The target is a MerR HTH family regulatory protein from Pyrinomonas.

Target sequence: MTTTAFVRLTDFDLDEPLAIEEVAEATGAHERLLHRLVQSGLLEAIWNEAGKPMLTTRTMLRFRRMQRLHRDLGVNFAGAAVILDLLDRIEQMRRELDNLHEKF

Starting minibinder sequence: SSFKKVSKEELIERISERYKGESFETIIELLKKITEEEYEEAVSKAKTASELGGALAALVMEKMKEYGVKIDEDPDIAQFQIKKMIKKALE

Every structure and binding outcome described here is a computational prediction, not a measurement.

The first variant carries the binder substitution E73P, and its predicted binding is about the same as that of the starting design. E73 lies in a loop and only grazes the target's L9, R65 and R68. Proline rests its nonpolar ring against L9, and the binder's Q81 gains a hydrogen bond to target T57, but these adjustments bring no clear advantage. The starting design remains the current lead.

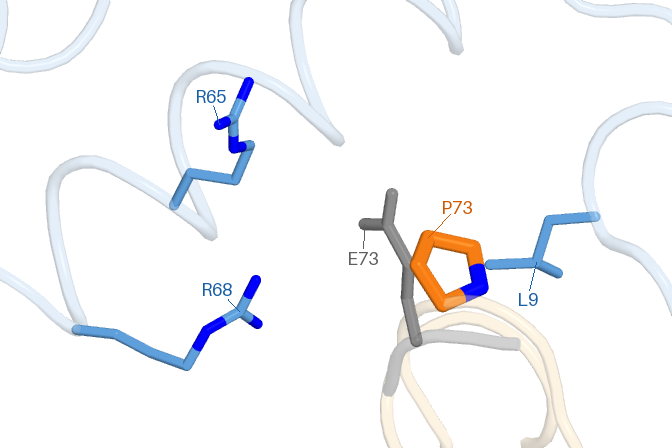
E73P beside target L9, R65 and R68, with the old side chain in gray, the new one in orange and target residues in blue. The close-ups each come from a single predicted structure, whose polar contacts are dashed; a bond that most other predictions lack is treated as absent in the text.

Combining S44E with A78M is predicted to improve binding. Position 44, in helix 3, makes no lasting contact with the target as either residue. In helix 5, A78 hardly reaches target L9, whereas the longer methionine lies against V7, L9 and F12. Binder Q81 also picks up contacts with target L9 and T57, while binder E22 loses its salt bridge to target R8. Fuller coverage of a hydrophobic patch is a plausible explanation, although the two substitutions are not tested separately. Both are carried forward in the current lead.

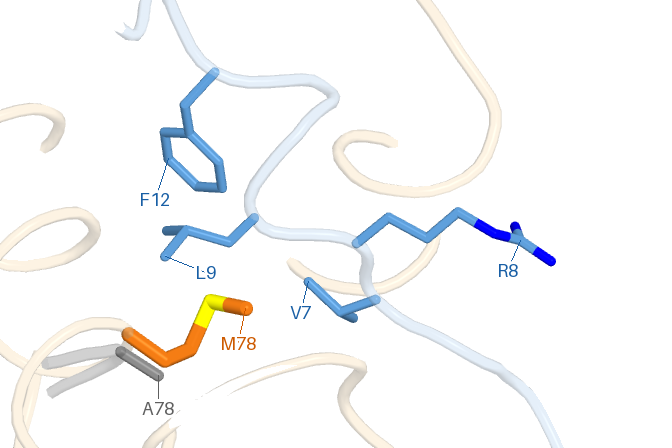
A78M with target V7, R8, L9 and F12.

With S2N, computed binding is essentially unchanged. This position lies in a loop at the binder's N-terminus, where neither serine nor asparagine engages the target consistently. One small polar residue replaces another away from the interface, and the substitution is not kept.

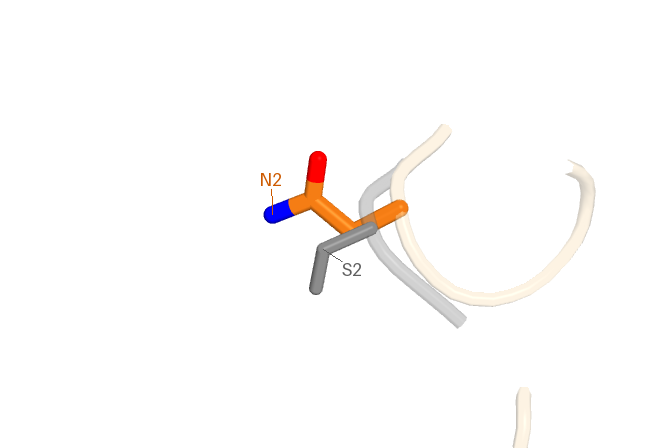
S2N, with no target residue near enough to be shown.

The K84E variant underperforms the current lead in silico. From helix 5, K84 forms a salt bridge with target E16 and lays its aliphatic stem against L18. Glutamate gives up both interactions and puts a negative charge close to target E22. The reversal probably turns attraction to this acidic surface into repulsion, and lysine stays in the lead.

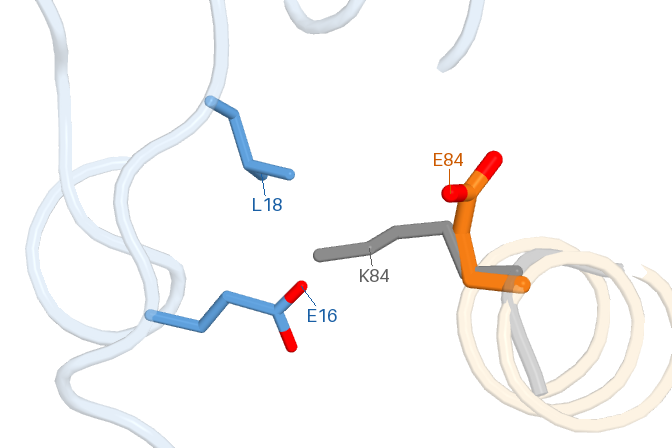
K84E with target E16 and L18.

S23P is expected to hurt binding. S23, in helix 2, sits against target V7 and D11 and makes hydrogen bonds to D11 and to the backbone of R8. Proline still touches V7 and D11 and also reaches F12, but it has neither a hydroxyl nor a backbone NH to donate a hydrogen bond. Nearby, binder F24 loses contact with target D11, and binder I27 with target V7. A new salt bridge between binder E73 and target R68 apparently cannot compensate, so serine is retained.

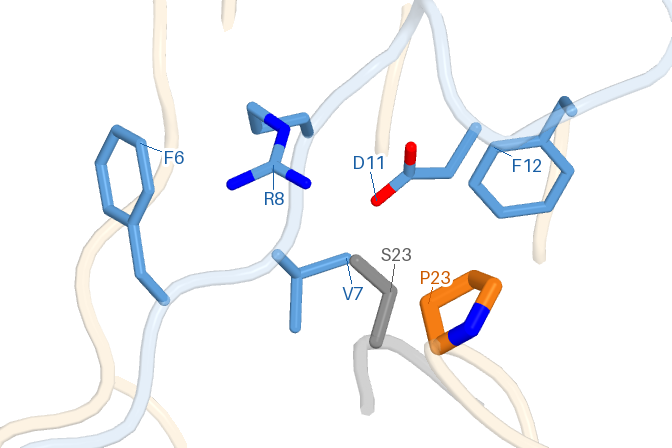
S23P among target F6, V7, R8, D11 and F12.

After I77F, the modelled interaction gets much weaker. I77 projects from helix 5 into a site formed by the target's L9, M60, L61 and R64. Phenylalanine touches all of these and T57 too, but its binder neighbors lose ground: D74 no longer rests against target R64, F80 parts from target E22, and Q81 loses its hydrogen bond to target T57. The rigid aromatic ring seems too bulky to fit without disturbing its surroundings. The variant is set aside.

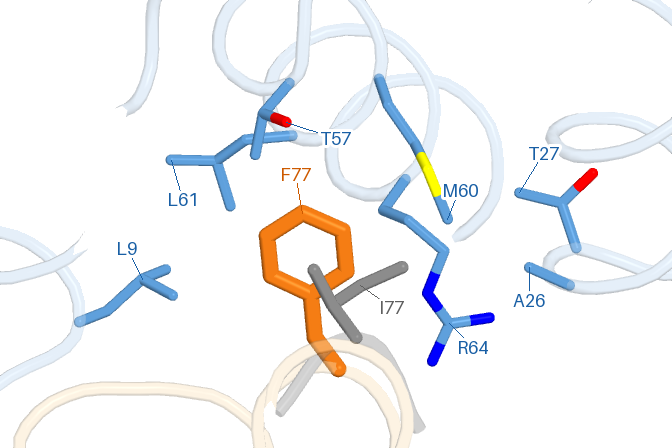
I77F surrounded by target L9, A26, T27, T57, M60, L61 and R64.

Computed binding goes up with Q81M. The glutamine, also in helix 5, lies against target L9 and F12 and hydrogen-bonds to T57. Methionine trades that bond for nonpolar contact with T57 while keeping L9 and F12. Elsewhere, binder E73 gains a salt bridge to target R68 and binder F80 reaches target E25, although binder I77 draws away from target M60 and L61. A flexible hydrophobic side chain likely suits this site better than an amide, which is costly to remove from water. This variant becomes the current lead.

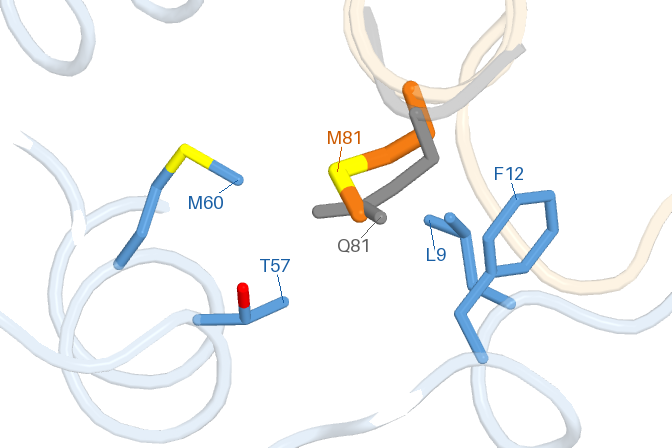
Q81M with target L9, F12, T57 and M60.

Introducing E73P and K84R together leaves the modelled interaction about as strong as before. P73 keeps the glutamate's contacts with target L9 and L61, but the salt bridge to R68 gives way to a hydrogen bond from the binder's backbone. R84 pairs with both E16 and E22 of the target, where the lysine in the current lead pairs only with E22. Meanwhile, binder D72 and I77 stop resting against target L9. Gains and losses may be cancelling, and the pair is not adopted.

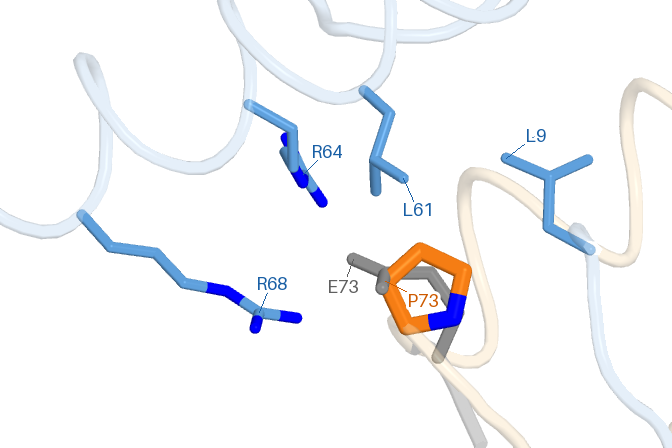
E73P with target L9, L61, R64 and R68.

I77V is predicted to impair binding. In the current lead, I77 touches target L9, A26 and R64. Valine, one carbon smaller, keeps L9 and R64 but no longer reaches A26, and an added contact between binder M78 and target F12 does not make up the difference. Since phenylalanine also fares poorly here, the site appears selective for size and shape, with valine underfilling it and phenylalanine crowding it. Isoleucine stays.

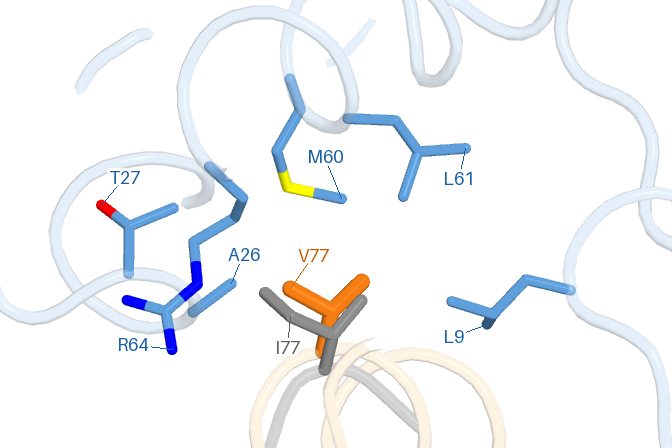
I77V with target L9, A26, T27, M60, L61 and R64.

The I82V variant performs on a par with the current lead in silico. Although position 82 belongs to helix 5, neither isoleucine nor valine there holds a contact with the target. The same trimming that is costly at position 77 is tolerated here, presumably because it leaves no gap at the interface. The lead is unchanged.

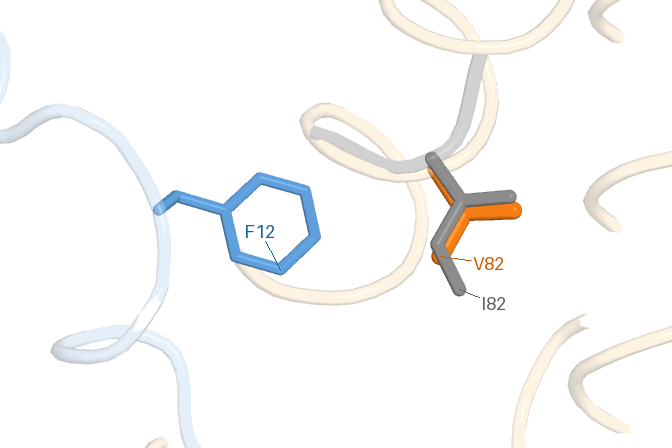
I82V with target F12.

D72Q makes little difference to predicted binding. D72, in the loop before helix 5, pairs its backbone with that of target V7, lies against R8 and L9, and hydrogen-bonds to the L9 backbone. Glutamine loses these hydrogen bonds and settles against F6 and R8. Binder E73 also loses its hold on target L61 and R68, while binder M78 gains contact with target R8 and F12. The contacts do not readily explain why so much rearrangement has so little effect. Aspartate is kept.

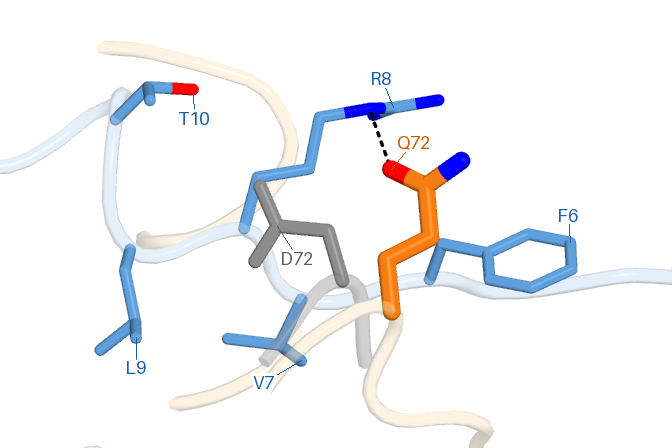
D72Q alongside target F6, V7, R8, L9 and T10.

V69A is expected neither to help nor to hurt appreciably. In the same loop, V69 leans on target A5 and F6, whereas alanine only brushes A5. This hydrophobic contact near the target's N-terminus seems to contribute little, but removing it offers no benefit, so the current lead keeps valine.

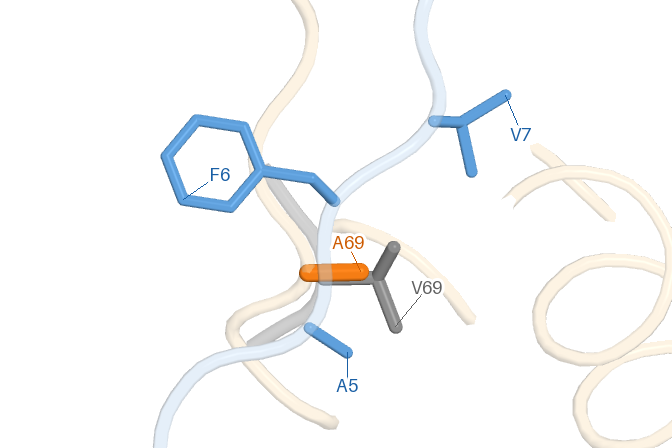
V69A with target A5, F6 and V7.

On its own, K84R outperforms the current lead in silico. Lysine touches target L18 and forms a salt bridge with E22. Arginine preserves both, adds a salt bridge to E16 and hydrogen-bonds to the backbone of P17. Its broad guanidinium group can serve several acceptors at once, which probably outweighs the loss of the backbone hydrogen bond between binder D72 and target V7. The result also suggests that E73P offsets this benefit in the earlier pairing. K84R joins the current lead.

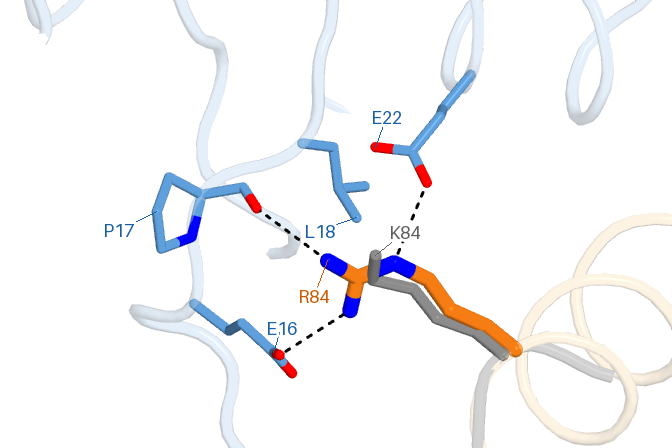
K84R with target E16, P17, L18 and E22.

When K70L is combined with F80K, computed binding goes down sharply. At loop position 70, leucine reproduces the lysine's contacts with target T4 and F6 and its backbone hydrogen bonds to A5 and V7. In helix 5, F80 spreads across target L18, E22, E25, A26 and M60, whereas lysine retains only A26 and a salt bridge to E25. The salt bridges from binder D76 to target R64 and from binder K83 to target E25 also disappear. Losing the aromatic surface is the likelier cause, though the pair cannot establish this. Neither substitution is kept.

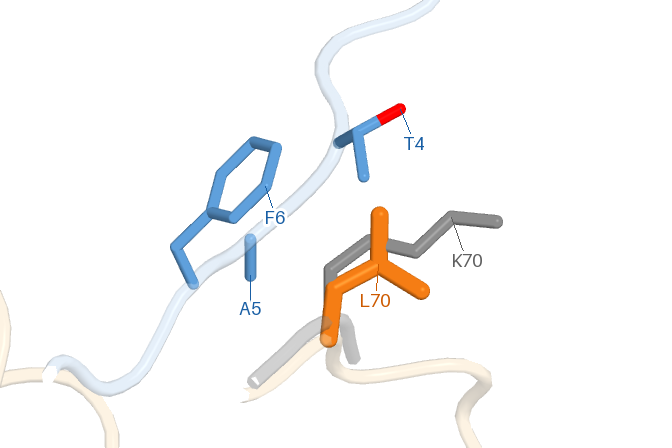
K70L with target T4, A5 and F6.

The pair I15V and K70I leaves predicted binding roughly where it stands. Position 15, in helix 1, has no persistent target contact before or after. I70 lets go of target T4 but keeps F6 and the backbone hydrogen bonds to A5 and V7. Such main-chain pairing, like that between β-strands, does not require a particular side chain, which may explain the tolerance. The current lead stands.

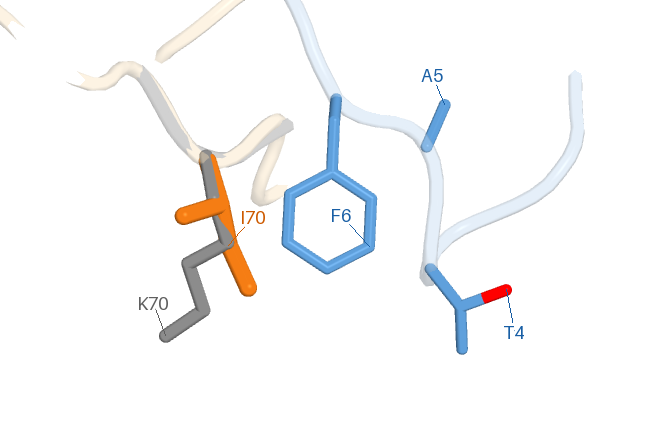
K70I, from the variant that also carries I15V, with target T4, A5 and F6.

With F80L, the modelled interaction gets weaker. Leucine still meets target E22, A26 and M60, but misses L18 and E25, which the phenylalanine ring covers. Binder D74 and D76 also lose their respective salt bridges to target R68 and R64, and binder I77 slips away from target A26. Hydrophobicity alone appears insufficient at position 80, where a broad, flat ring may help seat the whole helix. Phenylalanine is retained.

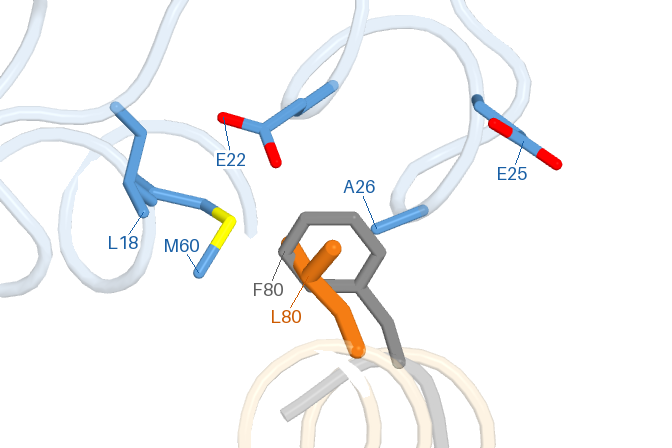
F80L with target L18, E22, E25, A26 and M60.

Together, D72F and R84I are predicted to impair binding severely. F72 lies against target F6 and R8 but gives up the aspartate's hydrogen bonds to T10 and the L9 backbone. I84 only skims target L18 and E22, forfeiting the arginine's salt bridges to E16 and E22 and its hydrogen bond to P17. Binder E73 loses target L61 and R68 as well. Because D72Q is tolerated and K84E is not, the missing positive charge is the stronger suspect, but either substitution could contribute. The variant is dropped.

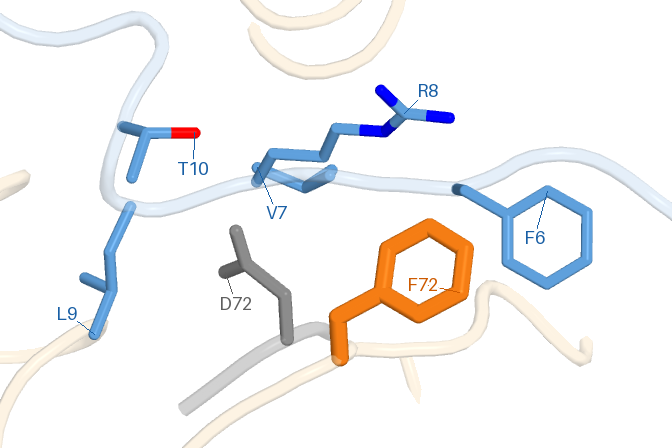
D72F alongside target F6, V7, R8, L9 and T10.

K70I alone produces no clear shift in computed binding. Isoleucine matches the lysine's contacts with target T4 and F6, and the backbone hydrogen bonds to A5 and V7 persist. This supports the inference that position 70 works through its main chain and an aliphatic surface, with little need for a charge. The substitution is not carried forward.

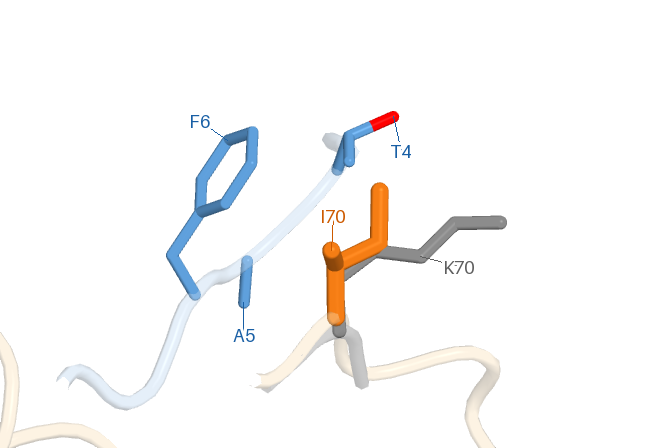
K70I alone, with target T4, A5 and F6.

The best design overall carries S44E, A78M, Q81M and K84R. It is predicted to bind far better than the starting design, and its interface is modelled with confidence.

Final minibinder sequence: SSFKKVSKEELIERISERYKGESFETIIELLKKITEEEYEEAVEKAKTASELGGALAALVMEKMKEYGVKIDEDPDIMQFMIKRMIKKALE

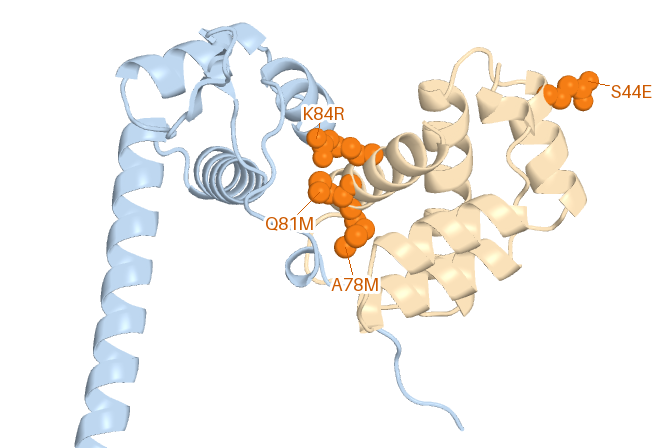
The final complex, with the target in pale blue, the binder in pale orange and side chains that differ from the start as orange spheres.

Against this target, the predictions favor a closely fitted hydrophobic face on the binder's helix 5, bordered by complementary charges. Isoleucine suits position 77, between target L9, A26 and R64, and phenylalanine suits position 80, across target L18, A26 and M60. Methionine is preferred to glutamine at 81, against target L9, F12 and T57. Methionine at 78 extends this face toward target V7, though its apparent benefit is seen only together with S44E.

At the border, the predictions favor arginine at binder position 84, facing the target's acidic E16 and E22, and a hydrogen-bonding serine at 23, beside target R8 and D11. The best design also sets its E73, D74 and D76 against target R64 and R68, and its K83 and K88 against target E25 and E16, although the value of these individual salt bridges is not established. The backbone of binder position 70 pairs with target A5 and V7 in every substitution tried there, while the side chains at 69, 70 and 72 allow some latitude.

The changes to avoid, by these predictions, are a bulkier or smaller residue at 77, loss of the aromatic ring at 80, loss or reversal of the positive charge at 84, and proline at 23. Conservative substitutions away from the interface, as at 2, 15 and 82, are expected to achieve little.